# Fitting a Helical Minibinder to a DUF302 Surface

A site that mixes hydrocarbon with charge poses a double problem: a binder must cover the nonpolar side chains without stranding the charged ones among them. On this bacterial DUF302 domain-containing protein, strands and neighbouring helices presented aromatic and aliphatic residues interspersed with lysines and carboxylates. Every structure and outcome described here was computed, and none was measured.

Target sequence: MDLKYEVKTDKPFMTAVEDLKKTLSNNSFGVLWELDFKDKLAEKGLDFQGHFKVLEVCNPKQAKEVLEIQVEVGYFLPCKVVVYEKENSVYMGMLRPTSLIGMLKEEKLLSIAEQVEEVIKKALDEAI

Starting sequence of the 64-residue binder: SEYMKEVFKVIKSGDVDAGFELAEKVLNAYVNADELGLSEEEEDELLVIIDMLADFLRRNLPNQ

Predicted complex (target, then binder):
């Protein structure tokens, strides 16, 4: 599938989240922002019985490189990774940066997107 | 899809409460996709909508 990269883990949901944050950090990607949809929806009185968490992640060196090439692409960064529970299994994944950038036909950015995607794939694989 | 039309309306209006209501519907559909008989393309669209809603909420929530 060209749109997303996704792996499955036997870890409990919160263990998967914490281990993914660690493997991202080991690969130089910090978590800048996170959204826990279950908790946030509960604050609004909405009862989502699942688990779905979004992590916005950034590598400062790669962010600098993108902005030096074309500052307008800062809109497509930072990247997001997700951890969620579906049918009693935990999944971790992302919408592929190369698929998102490919929609814009910006060849110089595609190379950077490929590098980011490769590193985040490694972090996802290591967190299984 | 109808959800894609709804997310564009939410983003255009800036209505955070509508954004949360839509997020609940889309997330429930996504995590129950097999029970609902959704195709792979339909599941992928829901994930894109979830991404759009996460961005919307990041920009429009008072403290993050």

Each candidate was made from the running best and compared with it. All mutations were in the binder.

## Helix 2 and the central strands

The first candidate carried L27Y, Y30G and E43Q. Leu27 had rested against target Phe37, Phe48 and Phe52, Tyr30 had contacted target Phe52 and hydrogen-bonded to Tyr84, and Glu43 had paired with target Lys86. Predicted affinity decreased sharply. No reliable binding arrangement emerged, so explanations were tentative: tyrosine may have crowded the phenylalanine cluster, while glycine removed a ring and tends to destabilize helices.

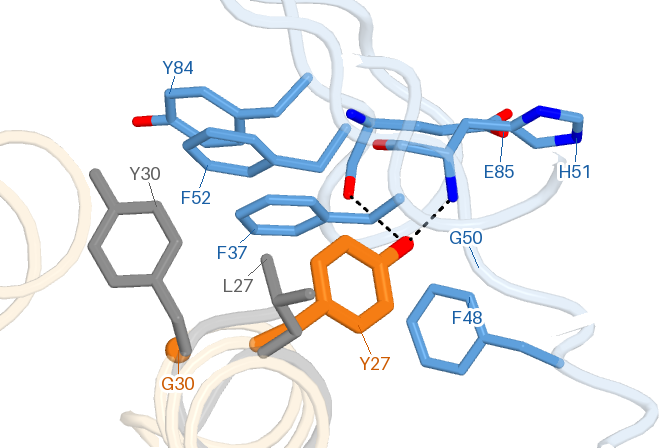
L27Y and Y30G, with old side chains gray, new ones orange, and target residues including Phe37, Phe48, Phe52 and Tyr84 blue. The close-ups each come from a single predicted structure, whose polar contacts are dashed; the description keeps to bonds found in a majority of the models.

The second candidate combined E24Q, N28K and D55E. Glu24 had touched target Leu41 and Leu46 and hydrogen-bonded to the Asp47 backbone, Asn28 had met target Phe48, and Asp55 had paired with target Lys80 near Glu56. Predicted binding improved, and all three mutations were carried forward. These contacts persisted, and the longer Glu55 also packed against Lys80. Removing negative charge beside target Asp47 may have helped, though no mutation was tested alone.

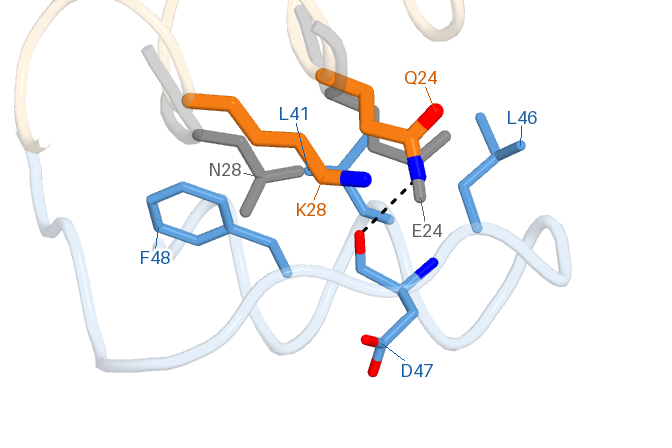
E24Q and N28K beside target Leu41, Leu46, Asp47 and Phe48.

## Helix 3 around target Lys80

Next came E21R and D51Y. Glu21 had only grazed target Leu46, while Asp51 had contacted target Leu95 and formed a salt bridge with Lys80. Predicted affinity increased, making this the running best. Arg21 remained peripheral, but Tyr51 packed against Lys80 and Leu95 and hydrogen-bonded to both backbones. A ring with a polar tip plausibly suited this partly nonpolar spot better than a carboxylate.

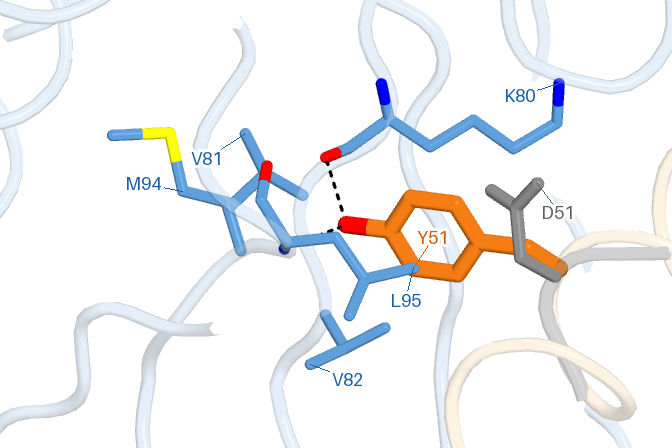
D51Y with target Lys80, Val82 and Leu95.

Q24E, Y51L and E55S altered the glutamine at the target's Asp47 backbone, the new tyrosine, and the glutamate touching target Tyr75 and Lys80. Predicted binding was reduced. Glu24 and Leu51 made no backbone hydrogen bonds, although Leu51 reached target Val54 and Ser55 bonded to Lys80. The lost bonds, or the charge restored near Asp47, may have been responsible.

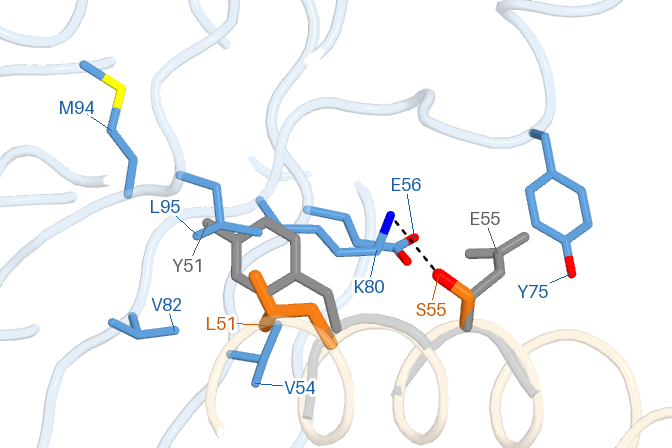
Y51L and E55S near target Val54, Tyr75, Lys80 and Leu95.

Another candidate joined Y51L to E55D and R58K, changing both Lys80 partners and an arginine that lay against target Trp33 and paired with Glu56. Predicted affinity stayed about the same, and the running best was retained. Lys58 preserved both interactions, but Leu51 lacked the backbone bonds and Asp55 lost the salt bridge. The contacts did not explain why these losses cost so little.

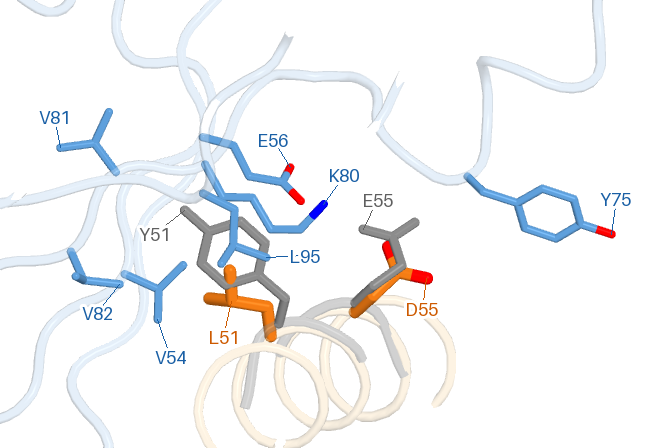
Y51L and E55D with target Glu56, Tyr75, Lys80 and Leu95.

## The floor of the site: target Phe37 and Phe52

I11L, V48I and A54F replaced residues that touched, respectively, target Tyr75, target Phe76 and Leu95, and target Phe37 and Val54. The result was a decrease in predicted affinity. Leu11 lost steady contact, Ile48 exchanged Phe76 for Met103, and Phe54 spread onto target Leu35, Glu56 and Lys80. Polar links to target Tyr84 and Lys86 disappeared, suggesting that the added bulk shifted the binder.

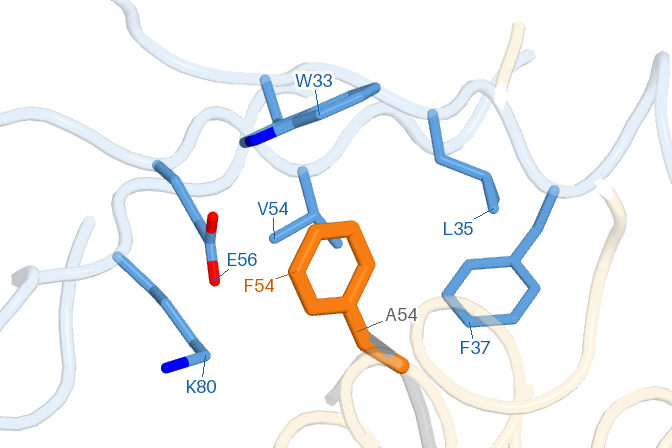
A54F among target Leu35, Phe37, Val54, Glu56 and Lys80.

A23H, L47I and I50L followed. Ala23 had faced target Phe37, Leu47 had covered target Lys4, Val82 and Leu95, and Ile50 had met target Phe52. Predicted binding was greatly reduced. The binder could not be placed with confidence; histidine may have been too large for its space, or the altered branching may have disturbed the packing.

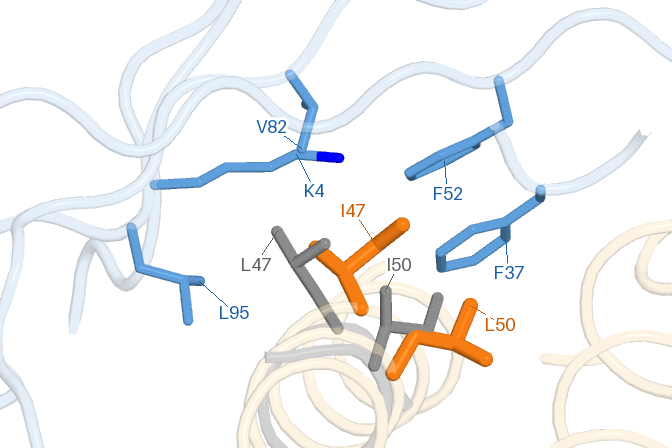
L47I and I50L with target Lys4, Phe37, Phe52, Val82 and Leu95.

R21K, Y30A and I50L were then combined. Arg21 had brushed target Leu46, Ile50 had touched target Phe52, and Tyr30 had packed on target Phe52 and Tyr84 while hydrogen-bonding to Lys4 and Tyr84. Predicted affinity decreased. Lys21 stayed marginal and Leu50 added target Phe37, but Ala30 scarcely reached the target, making the missing tyrosine the likeliest cause.

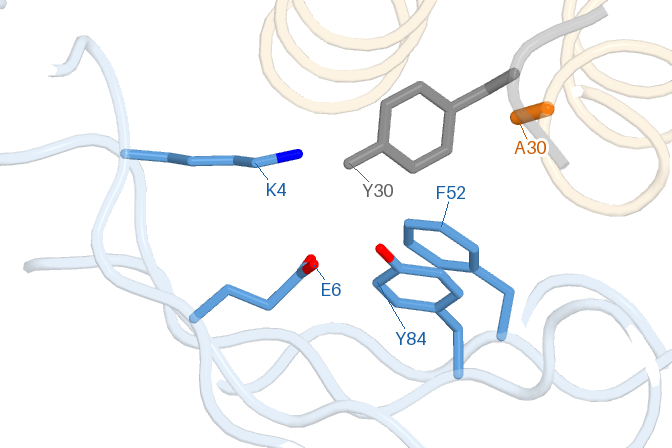
Y30A beside target Lys4, Glu6, Phe52 and Tyr84.

## The flanks: target Leu41, Tyr75 and Tyr84

F20M accompanied Y51L and E55S in the next candidate. Phe20 had lain across target Lys40, Leu41 and Lys44, while Tyr51 and Glu55 had engaged target Lys80. Predicted binding was essentially unchanged, and nothing was carried forward. Met20 kept the same partners, Leu51 packed without backbone bonds, and Ser55 bonded to Lys80. Since the same two helix 3 mutations had fared worse alongside Q24E, glutamine at 24 or methionine at 20 probably made the difference.

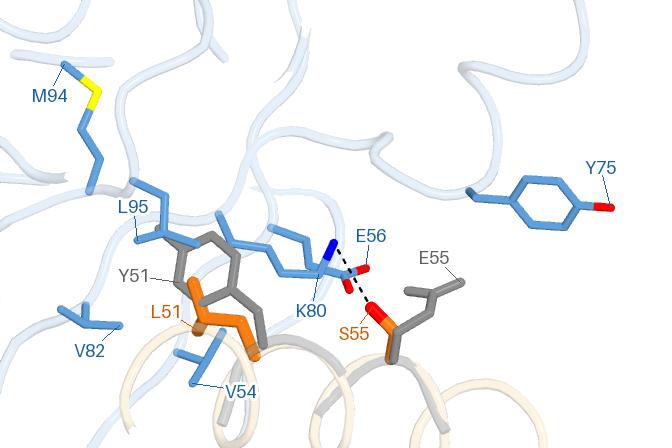
Y51L and E55S facing target Val54, Glu56, Lys80 and Leu95.

Y30K, Y51L and A54G removed the tyrosines at target Tyr84 and Leu95, along with the methyl group against target Phe37 and Val54. A decrease in predicted affinity followed. Lys30 bonded to Tyr84 but lost the ring's packing and approached target Lys86, Leu51 again lacked backbone bonds, and Gly54 made only glancing contacts. Y51L had been tolerated in other combinations, so repulsion at 30 or poorer packing at 30 and 54 seemed more likely causes.

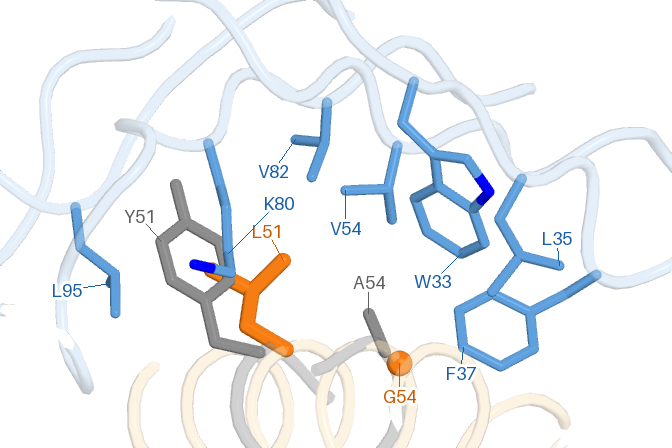
Y51L and A54G with target Phe37, Val54, Lys80 and Leu95.

The following candidate carried K5E, F20L and E55S. Lys5 had no steady partner, Phe20 covered target Lys40, Leu41 and Lys44, and Glu55 paired with target Lys80 close to Glu56. Predicted binding improved, and all three entered the running best. Glu5 stayed off the interface and Leu20 kept the ring's partners. Ser55 hydrogen-bonded to Lys80 and the target's Tyr75 backbone without repelling Glu56. Earlier serines, paired with Leu51, had lacked that backbone bond, so any benefit probably depended on context.

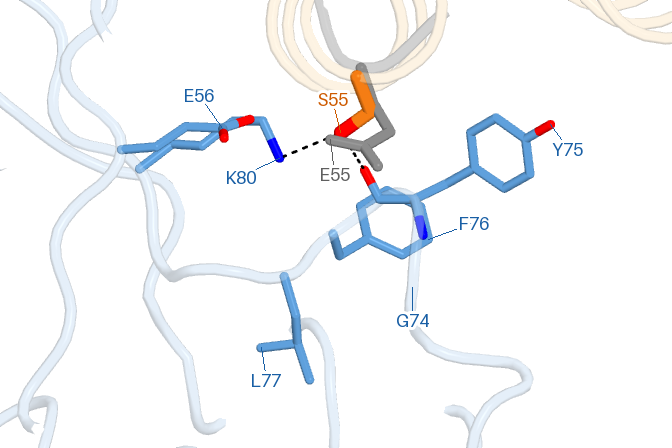
E55S near target Glu56, Tyr75 and Lys80.

L20R, Y30F and R58F changed that leucine, the tyrosine bonded to target Lys4, and the arginine paired with target Glu56. Predicted affinity fell steeply. Arg20 left Lys40 and Leu41 and lay beside the like-charged Lys44. Phe30 kept its packing but lost the hydrogen bond, and Phe58 touched target Trp33 and Leu35 without a salt bridge. All three changes plausibly weakened polar complementarity.

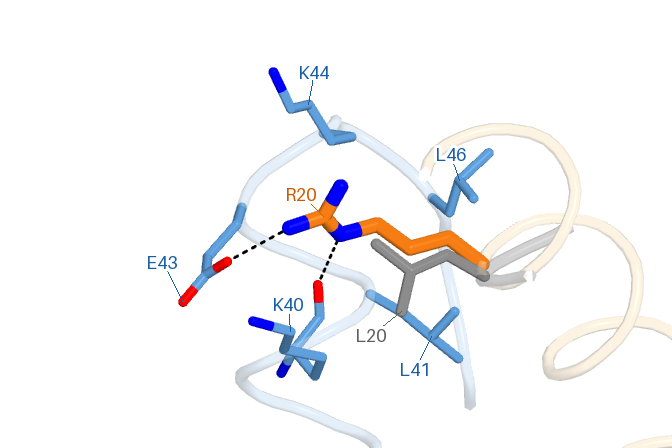
L20R with target Lys40, Leu41 and Lys44.

## The target loop before Lys80

I11W, Y51W and L57V came next. Ile11 had touched target Tyr75, Leu57 had met target Leu35 and Phe37, and Tyr51 had packed on target Phe76, Lys80, Leu95 and Leu100 with its backbone bonds intact. Predicted binding was reduced. Trp11 kept Tyr75, Val57 traded Phe37 for Trp33, and Trp51 gained Val82 and Met94 but lost Leu100 and the backbone bonds. Leucine had sometimes done without those bonds, so indole bulk or the other mutations may have mattered more.

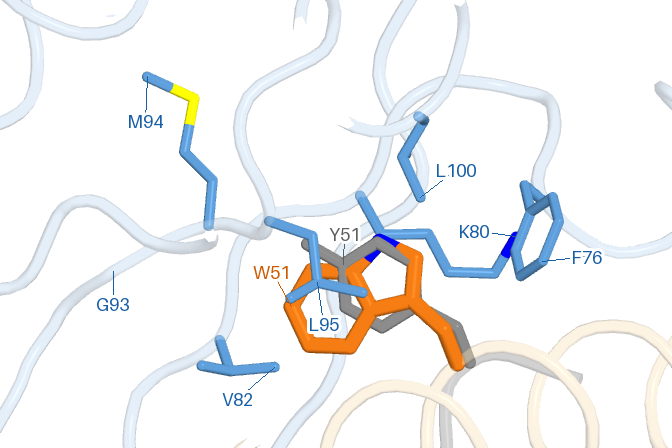
Y51W among target Phe76, Lys80, Val82, Met94, Leu95 and Leu100.

K28D and S55P replaced the lysine on target Phe48 and the serine bonded to target Tyr75 and Lys80. Predicted affinity decreased. Both new residues still touched these partners, but Pro55 made no hydrogen bonds. Proline probably strained helix 3, and Asp28 added negative charge near an acidic target loop.

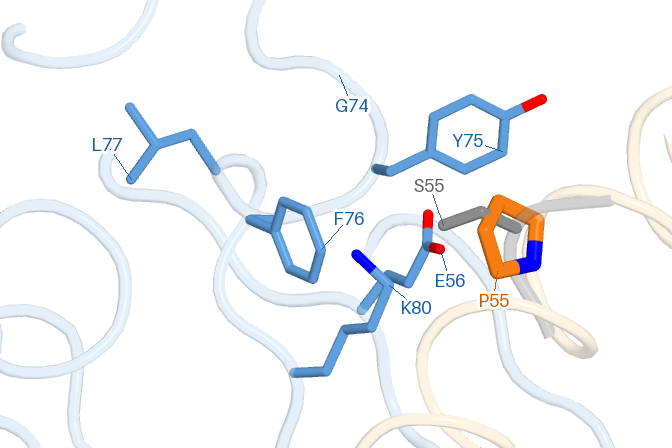
S55P beside target Gly74, Tyr75, Phe76 and Lys80.

## Helix 2 against target Phe37 and Leu41

L20F, Q24A and E43L altered the leucine on target Lys40, Leu41 and Lys44, the glutamine spanning target Leu41, Leu46 and Asp47, and a glutamate paired with target Lys4. Here predicted binding was reduced. Phe20 kept the same partners, but Ala24 reached only Leu41 and Leu43 hardly met Lys4. Losing the backbone bond and salt bridge offered a likely explanation.

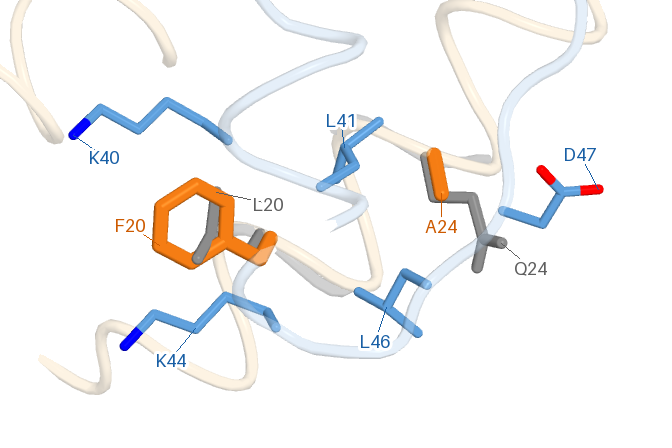
L20F and Q24A with target Lys40, Leu41, Lys44, Leu46 and Asp47.

I11R and A23Y replaced the residues touching target Tyr75 and Phe37, respectively. Predicted affinity decreased. Arg11 found no steady partner. Tyr23 touched Phe37, but binder Leu27 and Ile50 no longer did, suggesting that the ring displaced its neighbours.

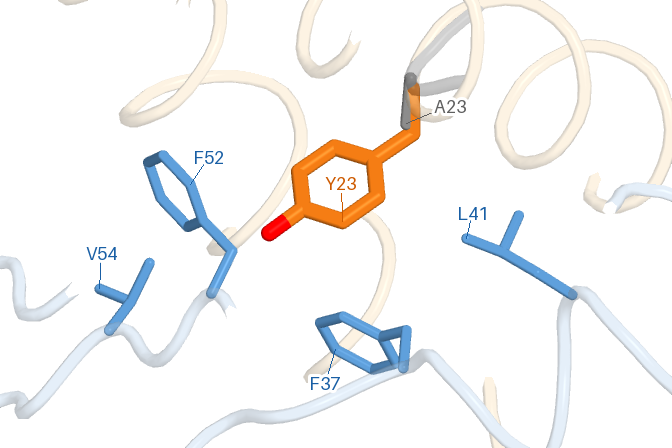
A23Y with target Phe37, Leu41, Phe52 and Val54.

## What the site asks of a binder

The overall best was the candidate that added K5E, F20L and E55S while retaining E21R, E24Q, N28K and D51Y. Its modelled interface was confident, and its predicted binding was greatly improved over the start.

Final sequence: SEYMEEVFKVIKSGDVDAGLRLAQKVLKAYVNADELGLSEEEEDELLVIIYMLASFLRRNLPNQ

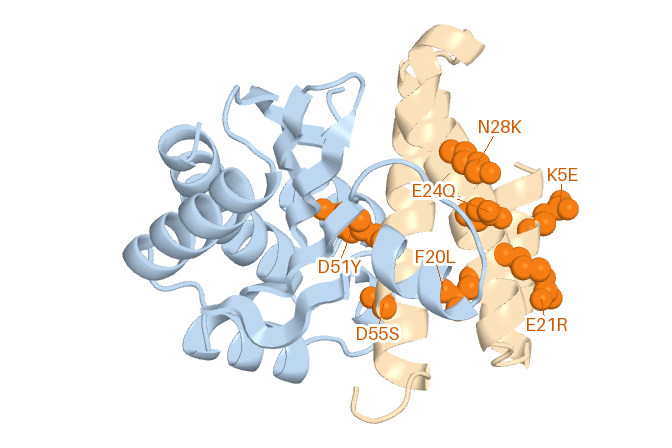
The final complex, with the target pale blue, the binder pale orange, and side chains differing from the start as orange spheres.

Because mutations came in groups, single-position preferences remained inferences. The predictions favored a nonpolar core, with binder Leu27, Leu47 and Ile50 covering target Phe37, Phe48, Phe52 and Leu95, and small alanines at 23 and 54. They favored leucine at 20 against target Leu41 and isoleucine at 11 against target Tyr75.

Around that core, they favored side chains that both packed and hydrogen-bonded: binder Gln24 at the target's Asp47 backbone, Tyr30 at target Lys4 and Tyr84, and Tyr51 and Ser55 around target Lys80. Leucine at 51 was sometimes tolerated. Charges were best matched, with binder Glu43 facing target Lys4 and a basic residue at 58 facing target Glu56.

The predictions argued against bulk at 23 or 54, replacing Tyr30, positive charge at 20, and glycine or proline within the contacting helices.